Client: The target is a ribosomal protein eL8/eL30/eS12/Gadd45 domain-containing protein from Bacillota.

Target, whose residues take no prefix: MTDKIYGMIGLSRKSGSLVLGFDLVEEQIKKKKLHLVIFTSDSSEKGRNHLIQLCDAYEVKYLEHGSKQELGKILNKLEVSFVGIRDKNMAGYIIKHD

Starting antibody Fv, numbered sequentially along its heavy (H:) and light (L:) chains: VH: QVQLVQSGAEVKKPGASVKVSCKASGYTATNVLIEWVRQAPRQGLEWMGEINLETRYKRLNQKFKDRVTMTRDTSTSTVYMELSSLRSEDTAVYYCARSEGRLPFPYWGQGTLVTVSS VL: DIVMTQTPLSLSVTPGQPASISCRSSQSLFFMPGISSLYWYLHKPGQPPQLLIYEGSKRFSGVPDRFSGSGSGTDFTLKISRVEAEDVGVYYCMQRWQAPKTFGGGTKVEIK

Predicted starting complex, target first:
């Protein structure tokens, strides 16, 4: 209920700082537009392996949080496995509370 | 210089647990991981898992299932690997290593010999 | 798990002669053009392993230029143009394309 990471993910969406889904996250990593990638514990192995390697190559931080159903509920979607954060300060807040 | 210093050798009985420490020092970069790799006598290298120093991301080799726990103490810059329910085949040298973004395992600790015998 | 197969298992080399080590992966390690998720390490007696080659073909800092890596997809080669006494040890390839990260079985290099 007081999950600070989910709260900031919600604020990131409202501010236009949130990137949703594998394809857009991959694109935005390559463009150096993201400061953090978040994937759920139940995200696909293939998807997370690919994004982790991209994050390492483009110097983007990453962490694991939540489940795809929980993240989907926060974002008014059925399921969400991958999101990216554009804003450096919002990303920093999430990392601090990880 | 980046340096990883591990705790000393241990002798354990089957069924016990061992906790190996790895103190990391030196330069910090984006996406720094502490990795654990072991080598049993006359065997190759086996990756056990990794833990991120900045986030709480970690990833474990499924071979070890819930026998491996990795933790960190940021106040002492120390990472721990605990292996439970030890068996004789867990006798090995356990290495910690530091990965930095594009570079996996450029810096390794000196190794910790764990001997499991009855 | 991605299986990494090295050949030969051992290699006995006259000093100053070339050596070549093969590594084959059970699936492609292609990440992007010019970059493979394939790495080479040398484990010398009495020392921890050391990184030689990263991303398929790039030499790590301080590694002599007699070491070179090549290949792509599933087939990779480490070459030593002139083997020296200090090159003795076991060479490993490693992938981090997917977890678990896996190593080849090793190639022991000795001097004749």
């Amino acid at each position: 209920m007081t999950d600070k990471i989910y709260g900031m993910i919600g604020l990131s969406r409202k501010s236009g700082s949130l990137v949703l889904g594998f394809d857009l996250v991959e694109e935005q990593i390559k463009k150096k537009k993201l400061h953090l990638v978040i994937f759920t514990s139940d995200s696909s192995e293939k998807g997370r392996n690919h994004l982790i390697q991209l994050c390492d190559a483009y110097e983007v931080k990453y962490l694991e949080h939540g489940s795809k159903q929980e993240l989907g509920k926060i974002l008014n979607k059925l399921e969400v496995s991958f999101v990216g954060i554009r804003d450096k300060n919002m990303a920093g807040y999430i990392i601090k509370h990880d | 210089q980046v340096q990883l210093v591990q705790s000393g050798a241990e002798v354990k009985k089957p069924g016990a647990s061992v906790k190996v420490s790895c103190k990391a020092s030196g330069y910090t970069a984006t996406n720094v991981l502490i990795e654990w790799v072991r080598q049993a006598p006359r065997q190759g290298l086996e990756w056990m898992g990794e833990i991120n120093l900045e986030t709480r991301y970690k990833r474990l080799n499924q071979k070890f299932k819930d026998r491996v726990t990795m933790t960190r103490d940021t106040s002492t810059s120390t990472v721990y690997m605990e292996l439970s329910s030890l068996r004789s085949e867990d006798t090995a040298v356990y290495y910690c290593a530091r990965s930095e973004g594009r570079l996996p395992f450029p810096y390794w600790g000196q190794g910790t010999l764990v001997t499991v015998s009855s | 798990d991605i299986v990494m197969t090295q050949t030969p298992l051992s290699l006995s080399v006259t000093p100053g002669q070339p050596a070549s080590i093969s590594c084959r992966s059970s699936q492609s390690l292609f990440f992007m053009p010019g970059i493979s998720s394939l790495y080479w390490y040398l484990h010398k007696p009495g020392q921890p392993p050391q990184l030689l080659i990263y991303e398929g073909s790039k030499r790590f800092s301080g590694v002599p230029d007699r070491f070179s890596g090549s290949g792509s997809g599933t087939d990779f080669t480490l070459k030593i143009s002139r083997v020296e006494a200090e090159d003795v040890g076991v060479y490993y390839c490693m992938q981090r394309w997917q977890a678990p990260k896996t190593f080849g079985g090793g190639t022991k290099v000795e001097i004749k």

Consultant: All structures and binding effects here are computed, not measured.

Client: If we make H:N52→H, do we lose affinity?

Consultant: No, we are predicted to gain it. In CDR-H2, asparagine only grazes Y62, whereas histidine rests against it, probably because its ring offers more surface. This becomes the baseline.

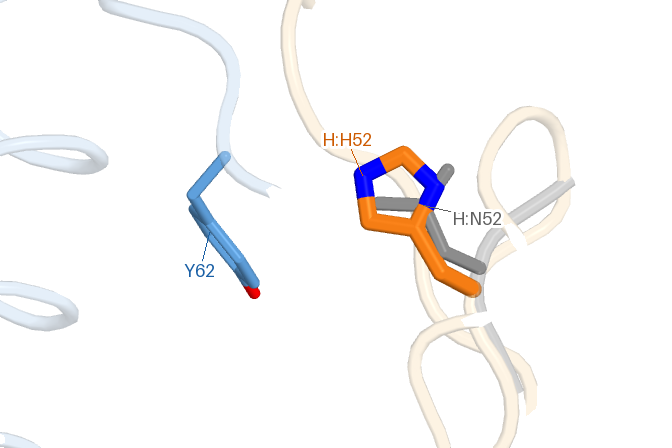
H:N52→H beside Y62, with the old side chain gray, the new one orange and the target blue. Here and below, any dashes link polar atoms that lie close in one sampled model; the discussion ignores those that don't recur across predictions.

Client: Would H:T30→S + H:R56→Q + H:R102→N + L:M32→F be a gain or a loss for binding?

Consultant: A large predicted loss. H:S30 keeps E59 but drops V60 and K61, H:Q56 loses the hydrogen bonds to D98, and H:N102 leaves A57. New packing by L:F32 against K30 and L54 apparently cannot compensate, though no single substitution can be blamed.

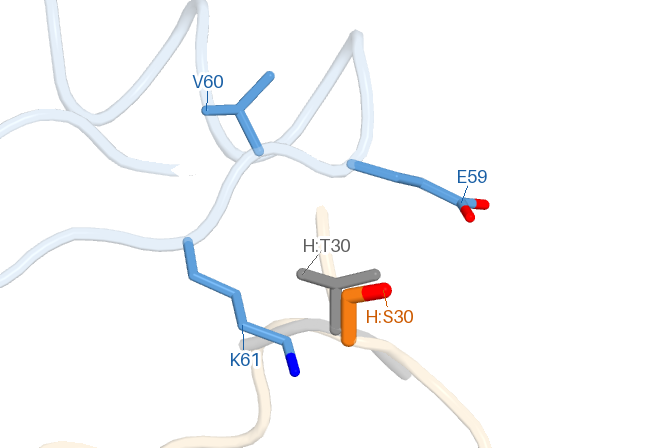
H:T30→S with E59, V60 and K61.

Client: Tell me if H:G101→R + H:R102→L + L:F31→Y + L:Q98→R compromises binding.

Consultant: Yes, modelled binding is compromised. The new arginines form salt bridges, H:R101 with E59 and L:R98 with E45, and H:L102 trades A57 for Q53. L:Y31 hydrogen-bonds to H50 but leaves L54. Meanwhile, L:S37 loses its hydrogen bond to Q53 and L:R96 its salt bridge with D56, so these helix contacts may outweigh the new charge pairs.

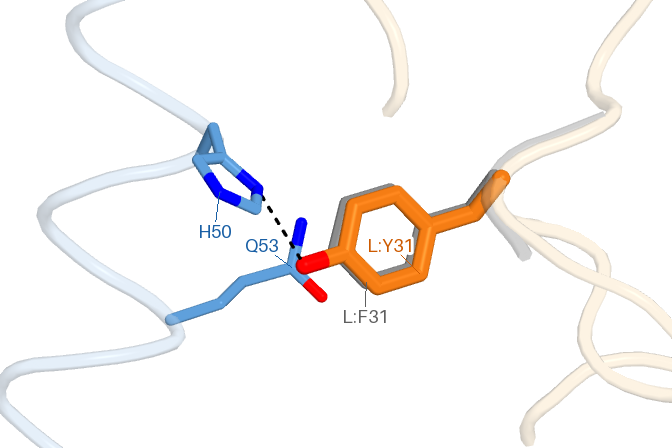
L:F31→Y with H50 and Q53, the old binder overlaid on the new pose.

Client: Determine whether H:E54→Q + H:T55→N + H:R56→Y + L:R96→L retains, exceeds or falls short of the baseline's binding.

Consultant: It is predicted to fall far short. The substitutions remove the charges that pair H:E54 with K61 and L:R96 with D56. That is a plausible cause, but the variant has no reliable bound arrangement to inspect.

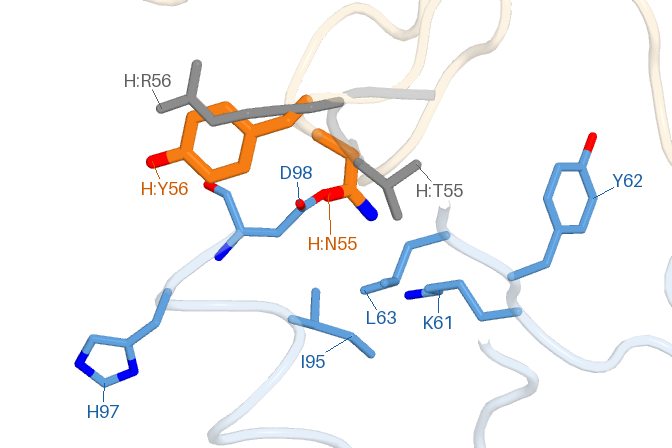
H:T55→N + H:R56→Y overlaid on the earlier pose, near K61, Y62, L63 and D98.

Client: Could L:F31→L cost the binder some of its grip?

Consultant: Yes, the computed grip loosens. This CDR-L1 phenylalanine lies across H50, Q53 and L54 on a target helix. Leucine holds only Q53, suggesting that hydrophobicity without the broad ring is insufficient.

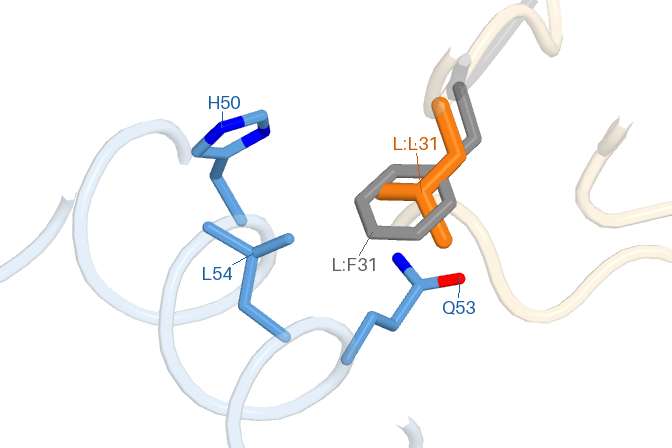
L:F31→L with H50, Q53 and L54.

Client: Is binding better after H:T30→L + H:H52→I + H:T55→Q + H:Y57→K, or not?

Consultant: No, it is predicted to be far worse, and the binder cannot be placed with confidence. In the baseline, H:T30 covers E59 through K61, and the other three all touch Y62. H:Y57 also lies against F39 and I52, a hydrophobic patch that probably suits lysine poorly, but this step doesn't isolate that.

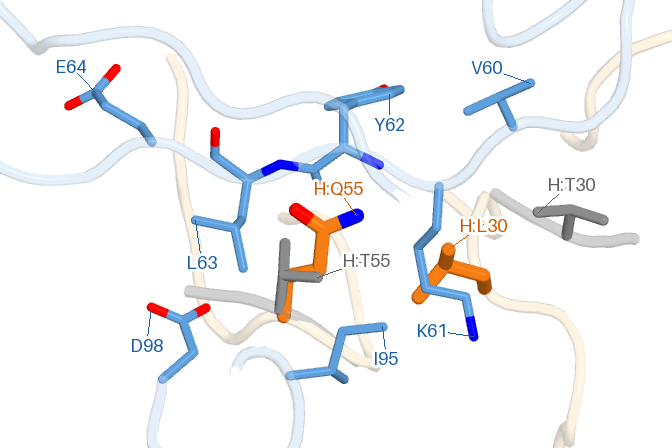
H:T55→Q + H:T30→L overlaid on the earlier pose, along V60 through E64.

Client: If we make H:T30→I, do we lose affinity?

Consultant: No, predicted affinity is kept. In CDR-H1, isoleucine loses V60 but still meets E59 and K61, perhaps because it branches like threonine. With no clear gain, the baseline stays.

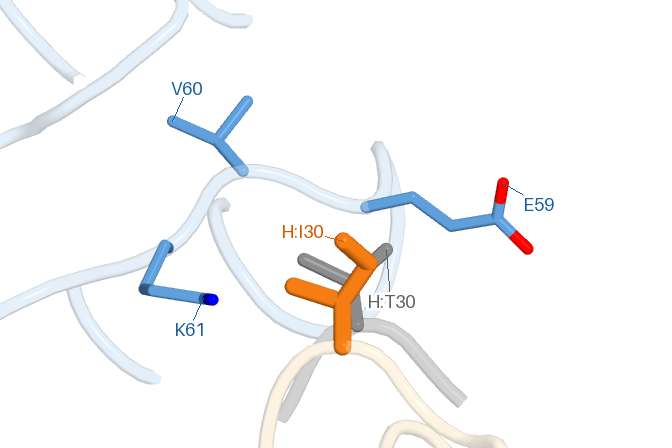
H:T30→I with E59, V60 and K61.

Client: Would L:A99→S be a gain or a loss?

Consultant: Neither one, by prediction, so alanine stays. Both residues merely brush E45 and N49 from CDR-L3. Elsewhere, H:R59 shifts its salt bridge from E45 to E64 and loses its hydrogen bond to N49.

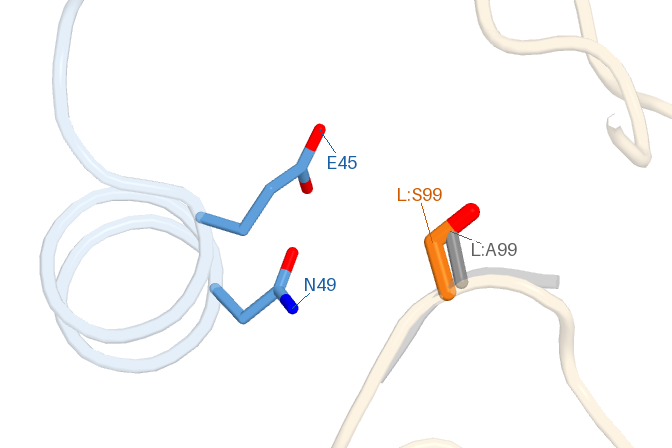
L:A99→S with E45 and N49.

Client: Tell me if H:N31→F compromises binding.

Consultant: Yes, predicted binding is severely compromised. This CDR-H1 asparagine hydrogen-bonds to D56 and the V60 backbone. Phenylalanine lies against K61 and Y62 but its ring cannot make those bonds, and neighboring H:T30 loses its packing. The site seems to need a small polar side chain.

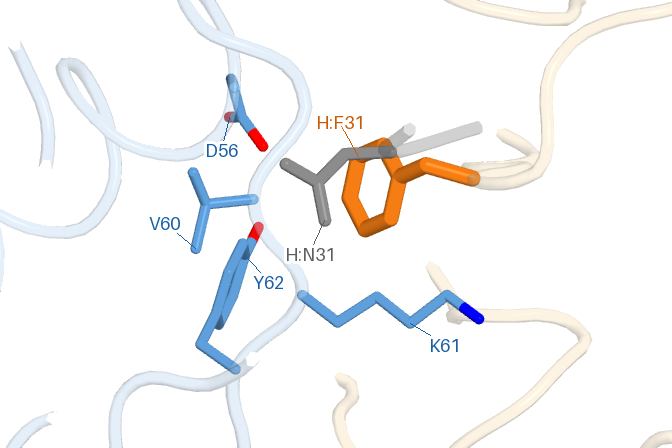
H:N31→F with D56, V60, K61 and Y62, the old binder overlaid on the new pose.

Client: Determine whether L:F31→R retains, exceeds or falls short of the baseline's binding.

Consultant: It falls far short in the prediction. Arginine hydrogen-bonds to Q53 but abandons H50 and L54, while L:S37 loses its own bond to Q53. A flexible, charged side chain seems a poor cover for this partly hydrophobic surface.

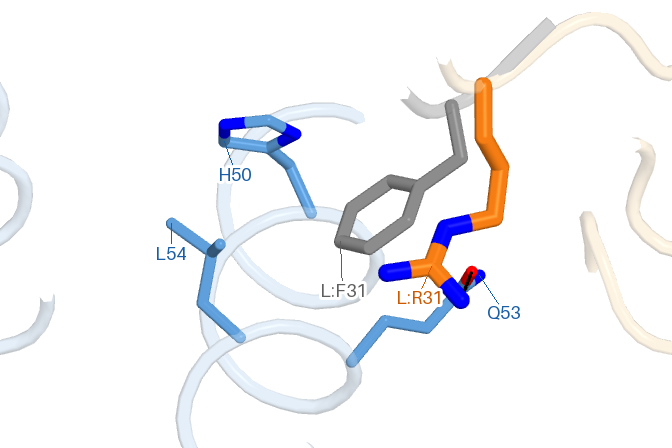
L:F31→R with H50, Q53 and L54.

Client: Could L:F31→V cost the binder some grip?

Consultant: Yes, the grip is expected to loosen. Valine only skims H50 and Q53 and misses L54, probably because it is too short. New backbone hydrogen bonds from L:R96 to Q53 and L:W97 to N49 don't make up the difference.

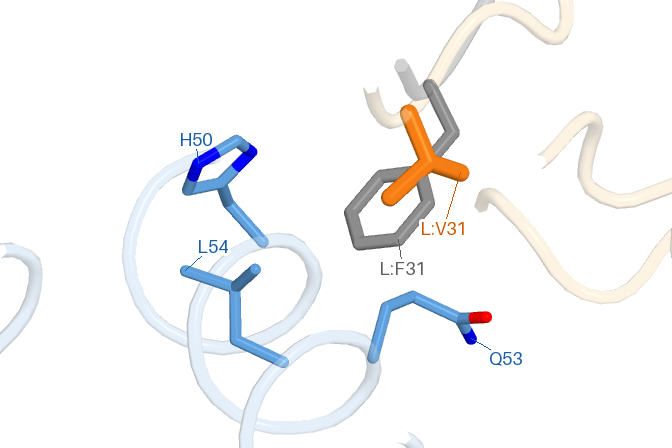
L:F31→V with H50, Q53 and L54.

Client: Is binding better after H:R102→S, or not?

Consultant: Not better; predicted binding is about unchanged, and arginine stays. Its packing against A57 gives way to faint contact with D56 and A57, so this long CDR-H3 side chain appears to contribute little here.

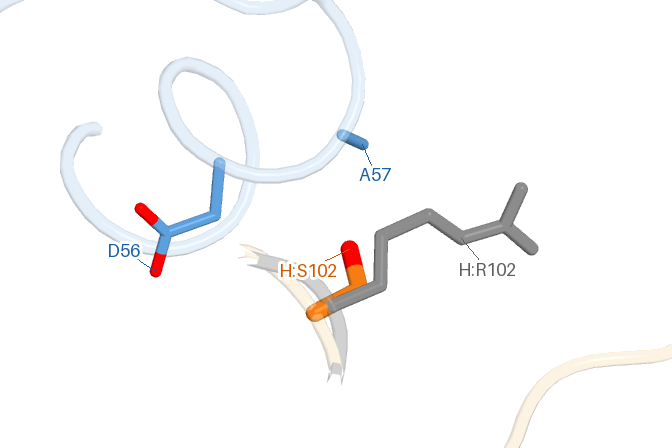
H:R102→S with D56 and A57.

Client: If we make H:E54→F + H:T55→I + L:F31→L + L:Q98→D, do we lose affinity?

Consultant: Yes, predicted affinity falls sharply, with no trustworthy pose to explain it. H:F54 cannot keep the K61 salt bridge, H:I55 removes a polar group beside the Y62 backbone, and L:F31→L is already unfavorable alone. Their shares of the loss are unknown.

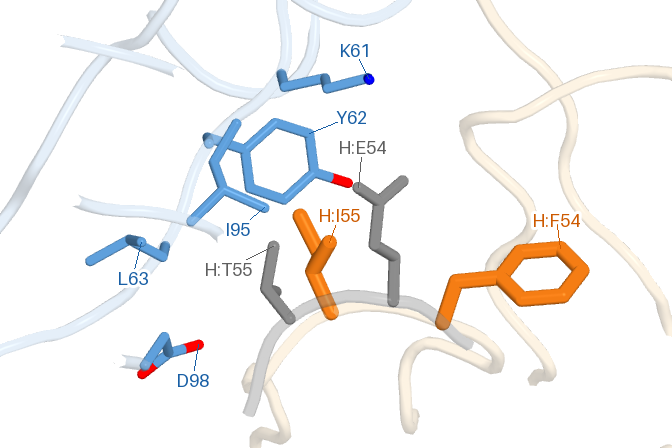
H:T55→I + H:E54→F with K61, Y62, L63, I95 and D98.

Client: Would H:T55→N + L:W97→F + L:Q98→D + L:A99→S be a gain or a loss?

Consultant: A predicted gain, and all four join the baseline. In CDR-L3, glancing contacts become hydrogen bonds, L:D98 to N49 and L:S99 to E45, while L:F97 touches lightly, as tryptophan does. H:N55 keeps the Y62 backbone bond with less packing, and H:N31 loses its bond to D56. Short polar groups may suit the helix's polar residues, but L:A99→S alone is neutral, so credit goes to the combination.

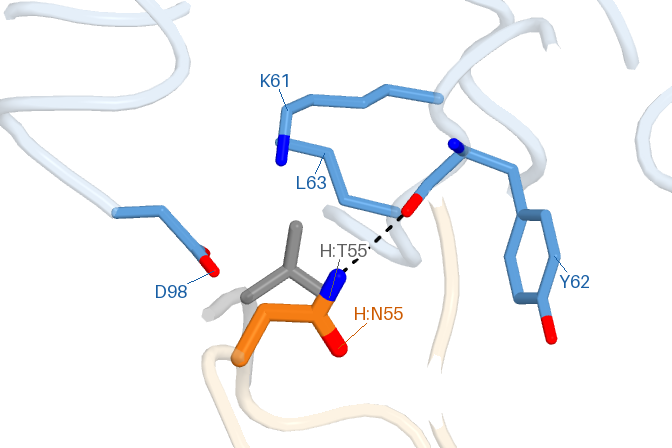
H:T55→N with K61, Y62, L63 and D98.

Client: Tell me if L:F31→L compromises binding on this baseline.

Consultant: Yes, computed binding is compromised again. Leucine now reaches Q53 and L54 but still misses H50, which suggests that the ring's full span matters.

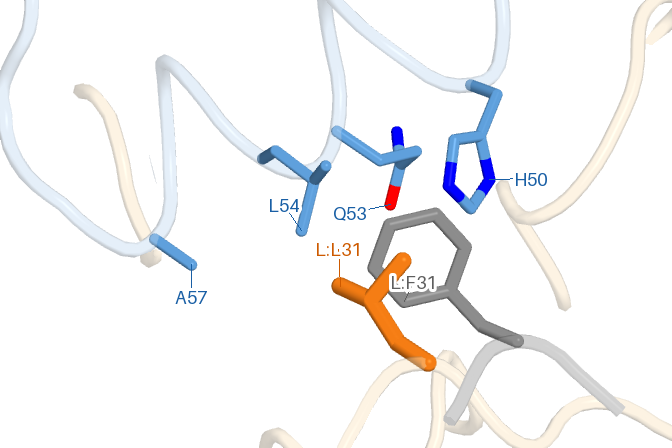
L:F31→L with H50, Q53, L54 and A57.

Client: Determine whether H:T30→I now retains, exceeds or falls short of the baseline's binding.

Consultant: It is predicted to retain it. The V60 contact and a backbone hydrogen bond to K61 go, but packing against E59 and K61 persists and seems sufficient. Threonine stays.

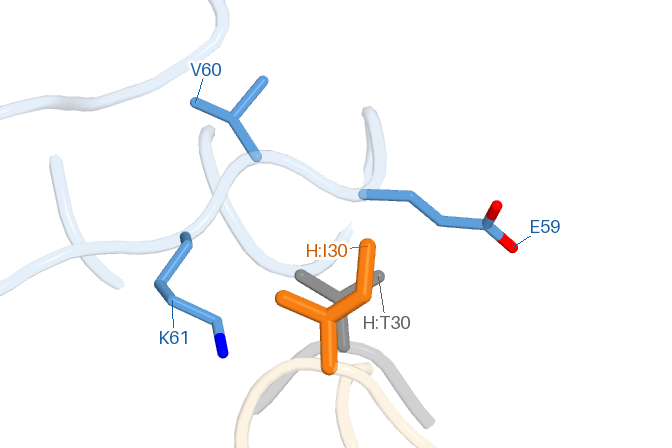
H:T30→I beside E59, V60 and K61.

Client: Could H:P104→I cost the binder some grip?

Consultant: No, the modelled grip tightens, and isoleucine enters the baseline. Neither residue makes lasting contact with the target, but H:R102 gains a hydrogen bond to the A57 backbone. Replacing rigid proline may let CDR-H3 settle differently, though the contacts don't establish that.

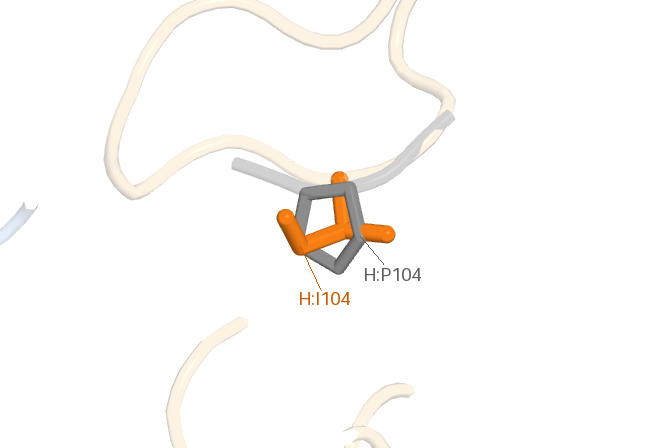
H:P104→I, with no target residue near enough to draw.

Client: Is binding better after H:E54→D, or not?

Consultant: Not better; the prediction is essentially unchanged, so glutamate stays. The shorter aspartate keeps the K61 salt bridge, suggesting that charge matters more than length.

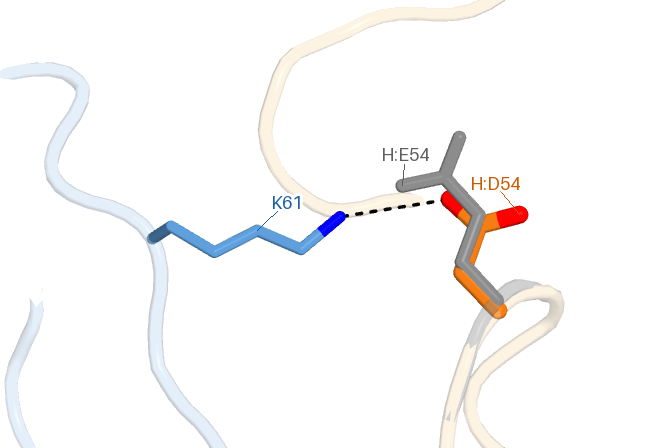
H:E54→D with K61.

Client: Which design is best overall?

Consultant: The one carrying H:N52→H + H:T55→N + H:P104→I + L:W97→F + L:Q98→D + L:A99→S. It is predicted to bind far better than the start, with a confidently modelled interface.

Its sequence: VH: QVQLVQSGAEVKKPGASVKVSCKASGYTATNVLIEWVRQAPRQGLEWMGEIHLENRYKRLNQKFKDRVTMTRDTSTSTVYMELSSLRSEDTAVYYCARSEGRLIFPYWGQGTLVTVSS VL: DIVMTQTPLSLSVTPGQPASISCRSSQSLFFMPGISSLYWYLHKPGQPPQLLIYEGSKRFSGVPDRFSGSGSGTDFTLKISRVEAEDVGVYYCMQRFDSPKTFGGGTKVEIK

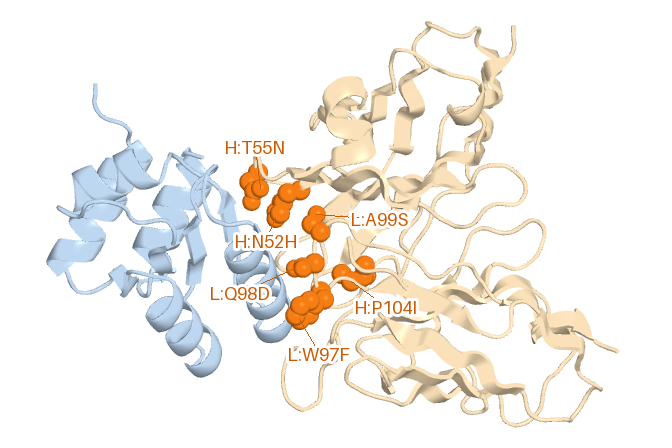
The final complex, with the target pale blue, the binder pale orange and changed side chains as orange spheres.

Client: What does this target want from a binder?

Consultant: Along the helix, the predictions favor phenylalanine at L:31 spanning H50, Q53 and L54, with L:S37 hydrogen-bonding to Q53 and a positive L:R96 pairing with D56. Around the Y62 strand, they favor small polar H:N31 and H:N55 bonding to the target backbone, histidine at H:52, and an acid at H:54 facing K61. Aromatic H:Y57 covers F39, I52 and Y62, although its role, like those of L:S37 and L:R96, is never isolated.

They also favor isoleucine over proline at H:104 and, within their combination, short polar residues at L:98 and L:99, whose hydrogen bonds do not persist in the final model. H:30 tolerates isoleucine, and H:102 tolerates serine on an earlier baseline. The predictions argue against shrinking or charging L:F31, putting a bulky ring at H:31 and, less certainly, giving up the salt bridges to D56 and K61.